Mutations in a nanobody against an archaeal blue copper domain

The target was a blue (type 1) copper domain-containing protein from Archaea, possibly a single domain of it. The site lay in its surface loops, which offer both hydrophobic and polar side chains.

Target sequence: MLLLASTMIGCIGGDDDTSSETTDDDGETPQSNNVDITGFAFSPETLTISVGDTVTWTNKESATHTATADDGEFDSGNLGNGDTFSHTFTTAGTYTYYCKIHPSMTATIIVE

Starting nanobody (VHH): EVQLVESGGGLVQAGGSLRLSCVASGITISGRILAWYRQPPGNERDWVATIDSEGPYYADSVKGRFTVSRDNAKNTLYLQMNSLEPEDTATYYCWDNDEDIWGQGTLVTVSS

Co-folded model of the target and the binder:
């Protein structure tokens, strides 16, 4: 009987939680998928995630932006420089969204 | 109370020009994120132009023909519309981002 789980747990140093979401445990738990808002665009413009995943938007520029879903699934409100917004997707589908302030900025989350 | 009041709409021939005004009360427009939208008869409200602290932004359909500006002393947002086309026929609304408030609209009719 081979038990490999003990090797993974071997990262149990006293403060081995070196990052809040240490590198080793991210294999099972969905990681935050990140969208950066920069250059008057969402990056990546299309992001594919799994049902149950959380997406985090970060505005990396001085202009105020929003992440506003076309169908009303989410709306960040105003995001100033450095502000973040997170939304957890529980239903598979394709979610288009845009910036309400600069509506030519558009993007898509694909939830599988 | 915060109010936005549009004016300056009317009937104009194709190729003509018109300037819309949006007078604000209860807020000072300086530095605010403000926009113009329009709703063609029987259609959805469409974005036209935004002005923020970094400059104006335009929908592709109006670039080069429309100019958004503000006069802080008069607390008024303007939309200068040149080279008007019948497809520009709509009720035009101004919008304040921070308060999420709309004016009552002013009708623009462009005849061929």
């Amino acid at each position: 009987m081979l038990l490999l789980a003990s090797t993974m747990i071997g990262c149990i140093g006293g403060d081995d939680d070196t990052s809040s979401e240490t590198t080793d445990d991210d294999g099972e738990t969905p990681q935050s998928n990140n969208v950066d808002i920069t250059g008057f665009a969402f990056s990546p413009e299309t992001l594919t995630i799994s049902v149950g995943d959380t997406v985090t938007w970060t505005n990396k520029e001085s202009a105020t932006h929003t992440a506003t879903a076309d169908d009303g699934e989410f709306d960040s409100g105003n995001l100033g420089n450095g502000d973040t917004f997170s939304h957890t997707f529980t239903t598979a589908g394709t979610y288009t969204y845009y910036c309400k302030i600069h509506p030519s900025m558009t993007a898509t989350i694909i939830v599988e | 109370e915060v109010q936005l009041v549009e004016s300056g709409g009317g009937l104009v021939q194709a190729g003509g020009s018109l300037r819309l005004s949006c007078v604000a009360s209860g807020i000072t427009i300086s530095g605010r994120i403000l926009a113009w939208y329009r709703q063609p008869p029987g259609n959805e409200r469409d974005w036209v132009a935004t002005i923020d602290s970094e400059g104006p932004y335009y929908a592709d359909s109006v670039k080069g023909r429309f100019t958004v500006s503000r006069d802080n002393a008069k607390n008024t947002l303007y939309l200068q519309m040149n080279s008007l086309e019948p497809e520009d026929t709509a009720t035009y609304y101004c919008w304040d981002n921070d308060e999420d408030i709309w004016g009552q609209g002013t009708l623009v009719t462009v005849s061929s």

Numbering runs sequentially along each chain, not by an antibody scheme. All structures and binding changes were computed, and none was measured in the lab. Each variant was compared with the template, meaning the best design up to that point.

Nanobody isoleucine 33 to phenylalanine with glutamate 54 to methionine sent predicted binding sharply down. In CDR1, Ile33 had packed on target Thr64 and Ile101, while Glu54 in CDR2 had hydrogen-bonded to target Ser62 and the Ala63 backbone. The variant had no reliable pose, and either the added bulk or the lost bonds could have been responsible.

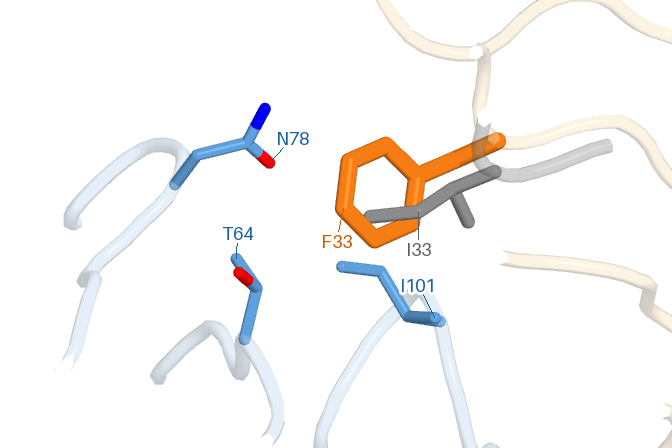
Isoleucine 33 to phenylalanine near target Thr64, Asn78 and Ile101, with the old side chain gray, the new one orange and target residues blue. Only one of the repeated predictions is pictured each time, with dashes for its possible hydrogen bonds; a bond that most other predictions lack is treated as absent in the text.

For tryptophan 95 to aspartate, in CDR3, the predicted direction was steeply downward. Trp95 had only grazed target Lys100. Aspartate could in principle pair with a lysine, but no convincing complex emerged.

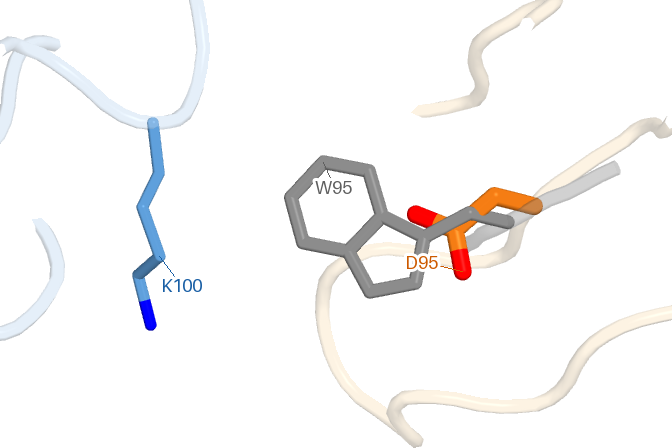
Tryptophan 95 to aspartate beside target Lys100.

Tryptophan 95 to glutamine was expected to weaken binding greatly. A neutral replacement also left the pose uncertain, so the ring probably mattered more than its slight contact with target Lys100 implied, perhaps by supporting CDR3.

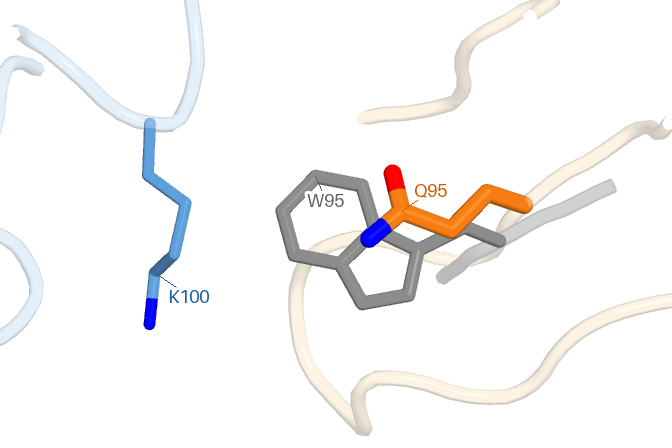
Tryptophan 95 to glutamine beside target Lys100.

With threonine 50 to isoleucine, the modelled nanobody bound far less tightly. This CDR2 threonine had packed on target Ile101 and hydrogen-bonded to its backbone. Isoleucine has no hydroxyl, which may explain why no dependable pose was found.

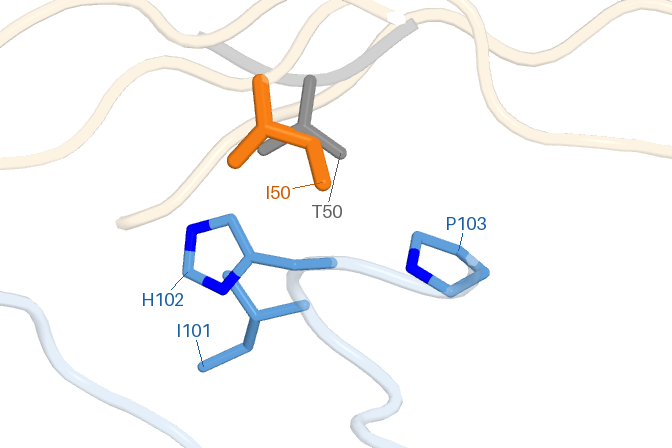
Threonine 50 to isoleucine near target Ile101, His102 and Pro103.

The tyrosine 57 to tryptophan variant's predicted affinity increased, and it became the template. In CDR2, Tyr57 had packed on target Phe40 and His102, whereas the broader indole covered Phe40, Ser62 and Ala63. The nanobody framework also resettled. Its Trp47 moved from target Pro103 to Phe40, and its Tyr37 gained packing on Pro103 and switched its hydrogen bond from the target backbone at Lys100 to Ile101. Nanobody Thr50 lost its backbone bond, but the new seating apparently outweighed that.

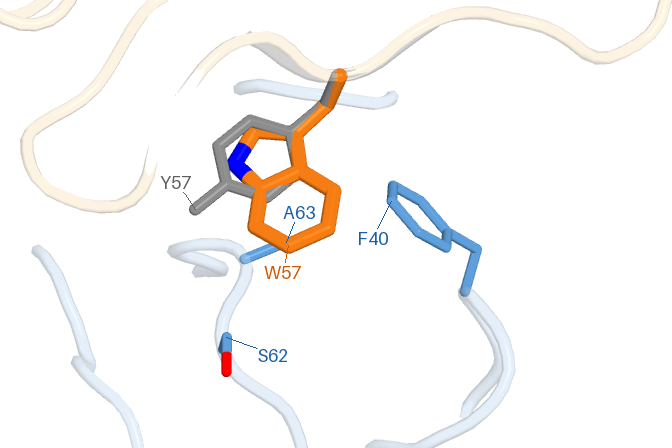
Tyrosine 57 to tryptophan near target Phe40, Ser62 and Ala63, with the old binder laid onto the new pose.

All told, the aspartate 52 to leucine variant was computed to bind much more weakly. CDR2's Asp52, originally bonded to target His102, reached the target Thr64 backbone in this template. Leucine cannot accept that hydrogen bond, a likely reason the complex was poorly defined.

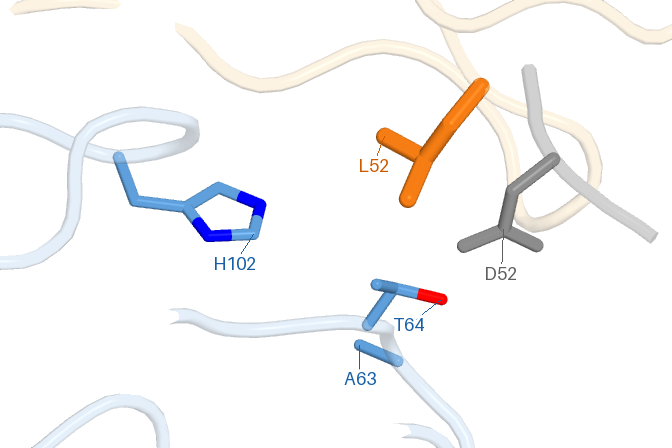
Aspartate 52 to leucine near target Ala63, Thr64 and His102.

With aspartate 98 to alanine, predicted binding went up, and the mutation joined Trp57 in the template. Asp98 in CDR3 had merely brushed target Asn78, and alanine made no lasting contact. The contacts did not explain the gain, though shedding a charge with no good partner may have helped.

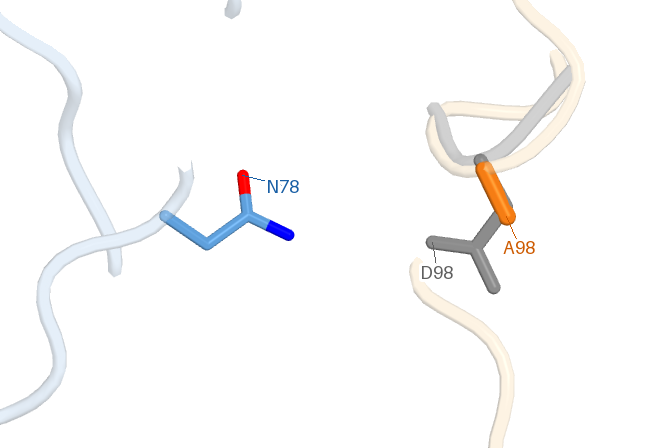
Aspartate 98 to alanine beside target Asn78.

Isoleucine 33 to aspartate with threonine 50 to valine pointed steeply downward in predicted binding. Nanobody Ile33 had rested on target Thr64, and Thr50 had lightly touched target Ile101 and His102. One mutation put a charge at a packing position and the other removed a hydroxyl. No credible pose remained to tell their effects apart.

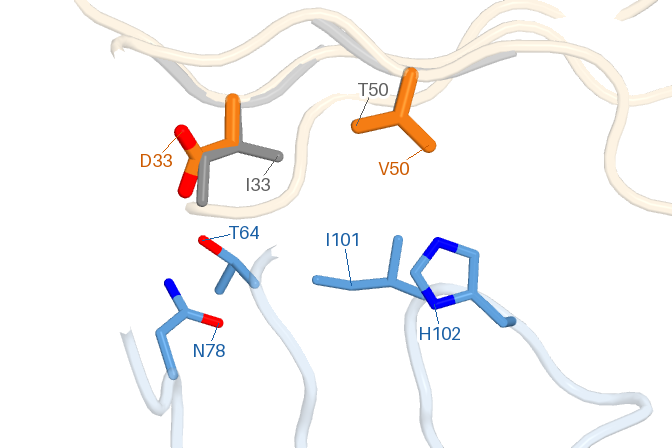
Isoleucine 33 to aspartate and threonine 50 to valine near target Thr64, Ile101 and His102, with the variant laid onto the earlier pose.

Asparagine 97 to serine, in CDR3, was expected to weaken binding severely. Serine kept the hydrogen bond to target Asn78, but nanobody Asp52 lost its bond to target Thr64 and Trp57 came off target Ser62. The shorter side chain may have maintained its own bond at the expense of CDR2's, and new contacts around target Lys100, Ile101 and Pro103 did not compensate.

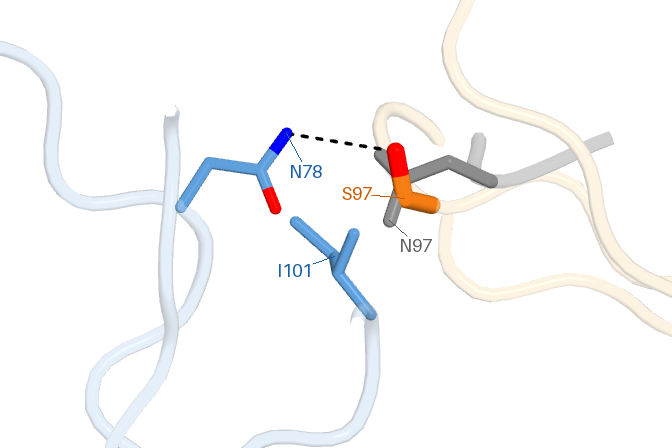
Asparagine 97 to serine near target Asn78 and Ile101.

With tryptophan 57 to phenylalanine and asparagine 97 to serine, the nanobody was modelled as binding far less tightly. The pose shifted, and the smaller ring kept target Phe40 but traded Ser62 and Ala63 for His102. Nanobody Ser97 still bonded to target Asn78 and now packed on Ile101. Since serine alone had been so costly, phenylalanine's share was unclear.

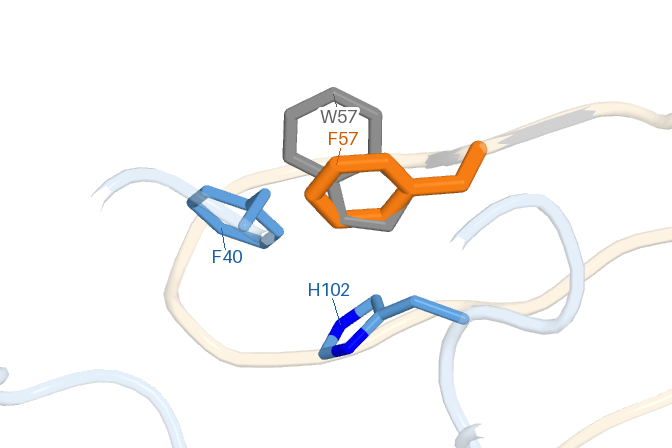
Tryptophan 57 to phenylalanine near target Phe40 and His102, with the old binder laid onto the new pose.

The aspartate 52 to threonine variant's computed affinity decreased greatly. Threonine, perhaps too short for the bond to target Thr64, only skimmed Ile101 and His102. The pose moved, and nanobody Tyr37 and Trp47 lost the contacts they had gained with Trp57.

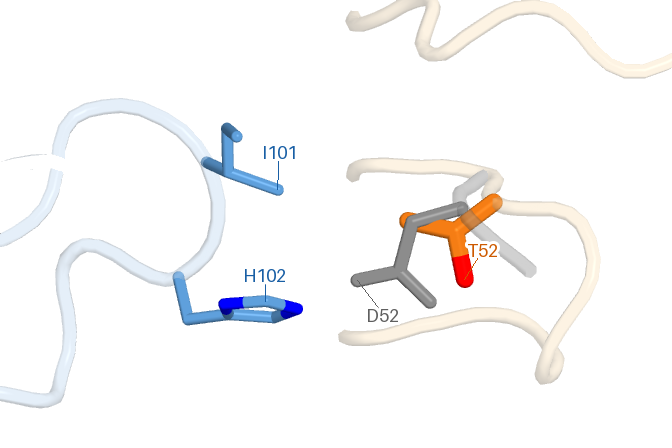
Aspartate 52 to threonine near target Ile101 and His102, with the old binder laid onto the new pose.

Overall, the tryptophan 57 to tyrosine reversion was predicted to bind much more weakly. The ring returned to target Phe40 and His102, giving up Ser62 and Ala63, and nanobody Trp47 slipped back to target Pro103. This supported the view that the indole set the seating of the framework too.

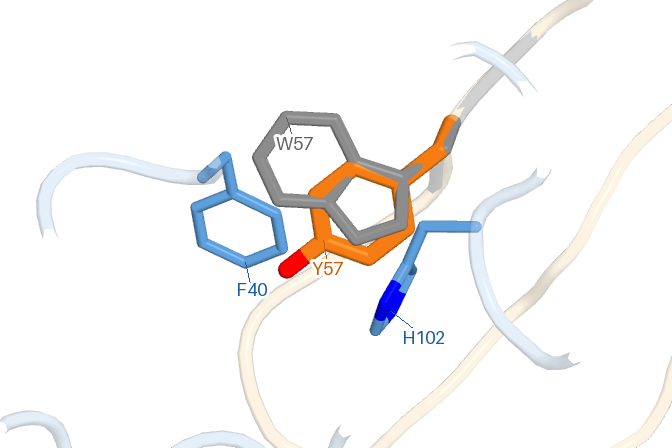
Tryptophan 57 to tyrosine near target Phe40 and His102, with the old binder laid onto the new pose.

Isoleucine 33 to methionine drove predicted binding far down. Although still hydrophobic, the variant had no trustworthy pose, suggesting that packing on target Thr64 depended on isoleucine's compact, branched shape.

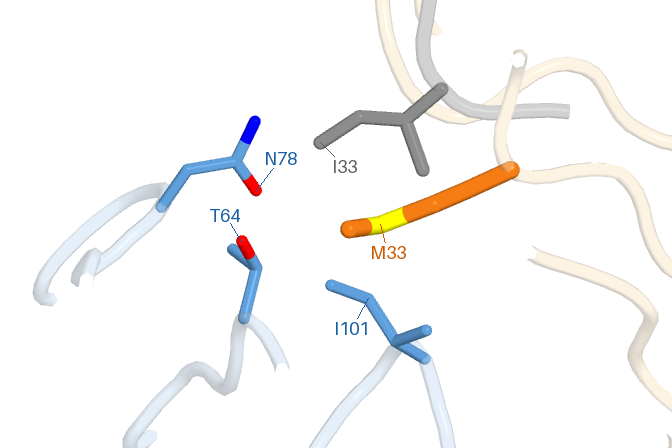
Isoleucine 33 to methionine near target Thr64, Asn78 and Ile101.

For aspartate 52 to asparagine with asparagine 97 to glutamate, the computed trend was strongly downward. In a shifted pose, nanobody Glu97 formed a salt bridge with target Lys100 in place of the bond to Asn78. Nanobody Asn52 lost the bond to target Thr64, and Ile33 left that residue too. The new ion pair apparently could not repay those losses.

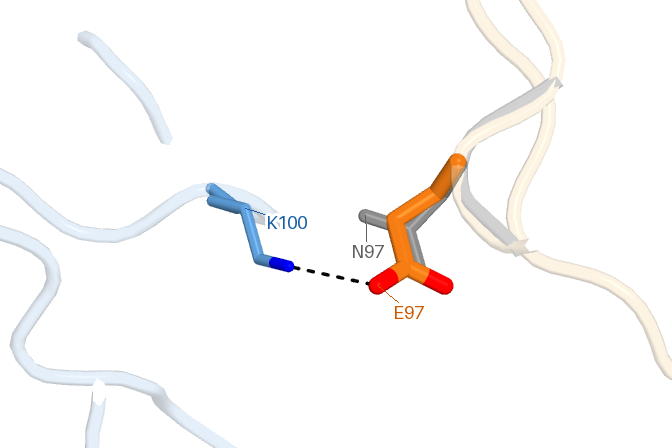
Asparagine 97 to glutamate beside target Lys100, with the old binder laid onto the new pose.

Tryptophan 95 to arginine with asparagine 97 to arginine was expected to weaken binding greatly. In this template, nanobody Trp95 packed on target Lys100 and Ile101, and Asn97 bonded to target Asn78. Long positive side chains near that lysine may have been repelled, though no firm pose was available to check.

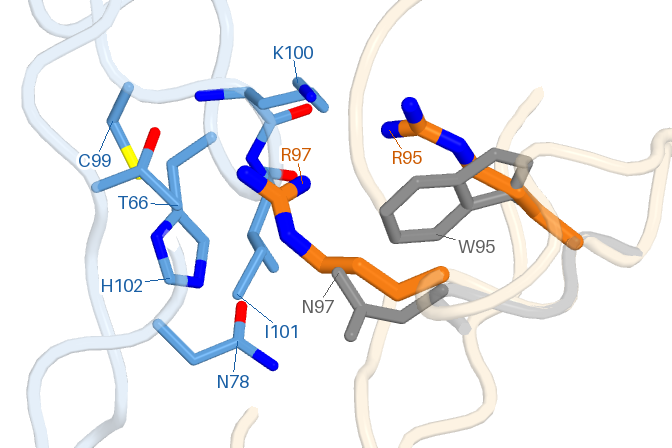
Tryptophan 95 and asparagine 97 to arginine near target Asn78, Lys100 and Ile101, with the variant laid onto the earlier pose.

With isoleucine 33 to methionine and aspartate 52 to asparagine, the modelled nanobody bound much less tightly. Both original residues had contacted target Thr64. The pose was unresolved, as with methionine alone, so little could be learned about asparagine.

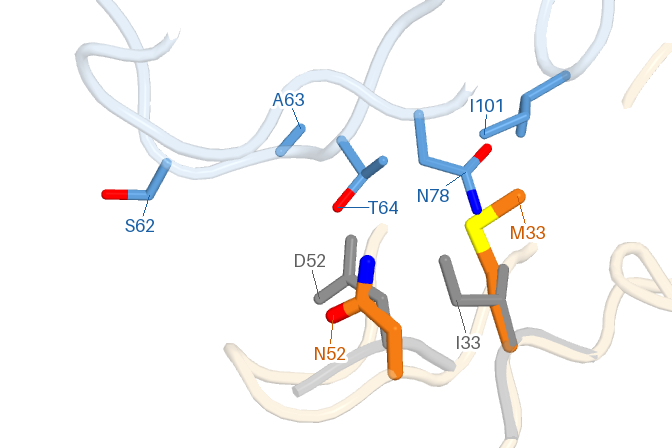
Isoleucine 33 to methionine and aspartate 52 to asparagine near target Ala63, Thr64 and Ile101, with the variant laid onto the earlier pose.

For threonine 50 to isoleucine with asparagine 97 to aspartate, predicted affinity decreased sharply. Aspartate removed the hydrogen-bond donor facing target Asn78, but Ile50 had already been damaging in the starting nanobody. Either could have caused the loss of a well-defined pose.

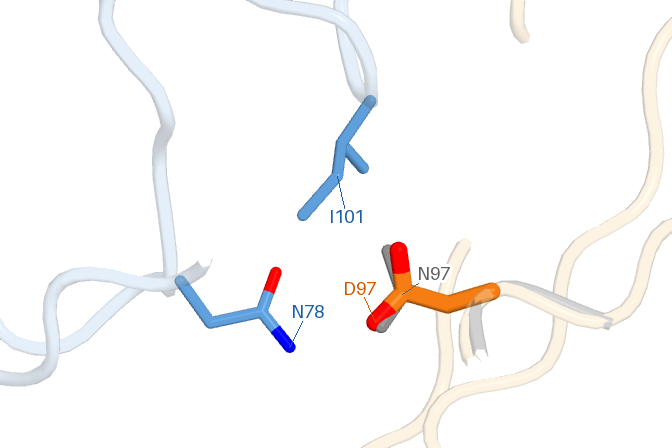
Asparagine 97 to aspartate near target Asn78 and Ile101, with the variant laid onto the earlier pose.

All told, the variant with threonine 50 to glutamate and aspartate 52 to glutamate was computed to bind more strongly, and it became the template. Where threonine had made only glancing contact, nanobody Glu50 packed on target His102 and hydrogen-bonded to it. Nanobody Glu52 kept the bond to the target Thr64 backbone, and added packing and a bond to its side chain. Longer acidic side chains plausibly reached these polar partners better, but neither mutation was tried alone.

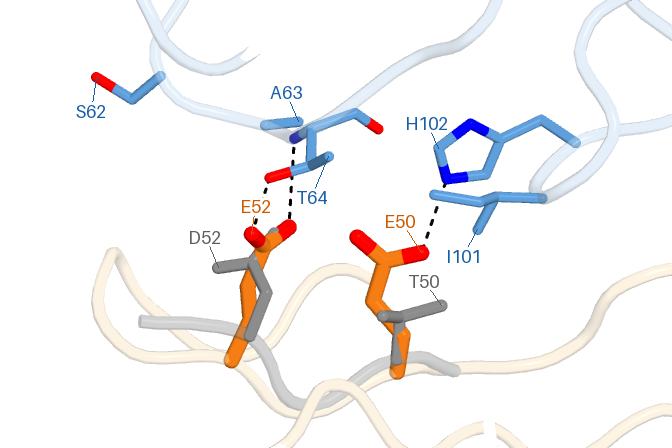
Threonine 50 and aspartate 52 to glutamate near target Thr64, Ile101 and His102.

With isoleucine 33 to tyrosine, predicted binding fell a long way. The ring kept contact with target Thr64 and added Ile101, but nanobody Glu52 lost its packing on Thr64. Crowding was a possible cause, although the contacts changed little for so large a drop.

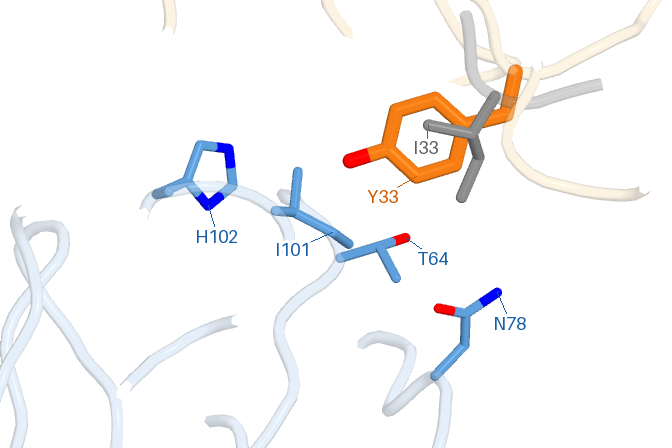
Isoleucine 33 to tyrosine near target Thr64, Asn78, Ile101 and His102.

The best design carried Glu50, Glu52, Trp57 and Ala98. It was predicted to bind far better than the starting nanobody, with a confidently modelled interface.

Final sequence: EVQLVESGGGLVQAGGSLRLSCVASGITISGRILAWYRQPPGNERDWVAEIESEGPWYADSVKGRFTVSRDNAKNTLYLQMNSLEPEDTATYYCWDNAEDIWGQGTLVTVSS

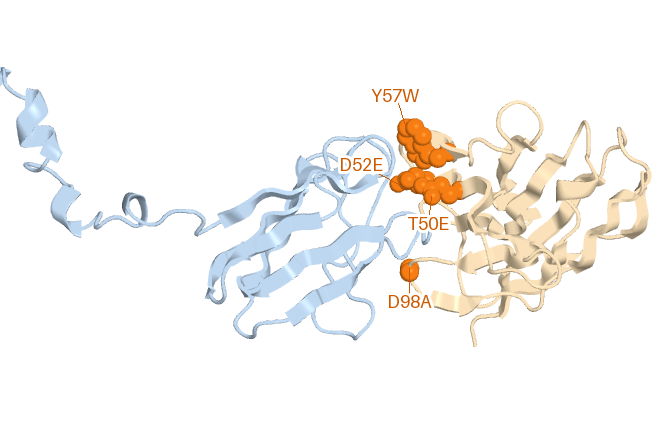
The whole final complex, with the target pale blue, the binder pale orange and side chains that differ from the start as orange spheres.

For this target, the predictions favored a broad aromatic at nanobody position 57, with tryptophan covering target Phe40, Ser62 and Ala63. Around it, nanobody Trp47 packed on target Phe40 and His102, and nanobody Tyr37 and Trp95 met target Ile101. The preferred polar residues were glutamates at 50 and 52, taken as a pair, facing target His102 and Thr64, and asparagine at 97 facing target Asn78. Position 33 did best as isoleucine, and position 98 did better as alanine than as aspartate.

The predictions argued against branched hydrophobic residues at nanobody positions 50 and 52, smaller rings at 57, polar replacements for Trp95, and longer or bulkier side chains at 33. They also disfavored variants that gained contacts elsewhere while loosening the hold on target Thr64.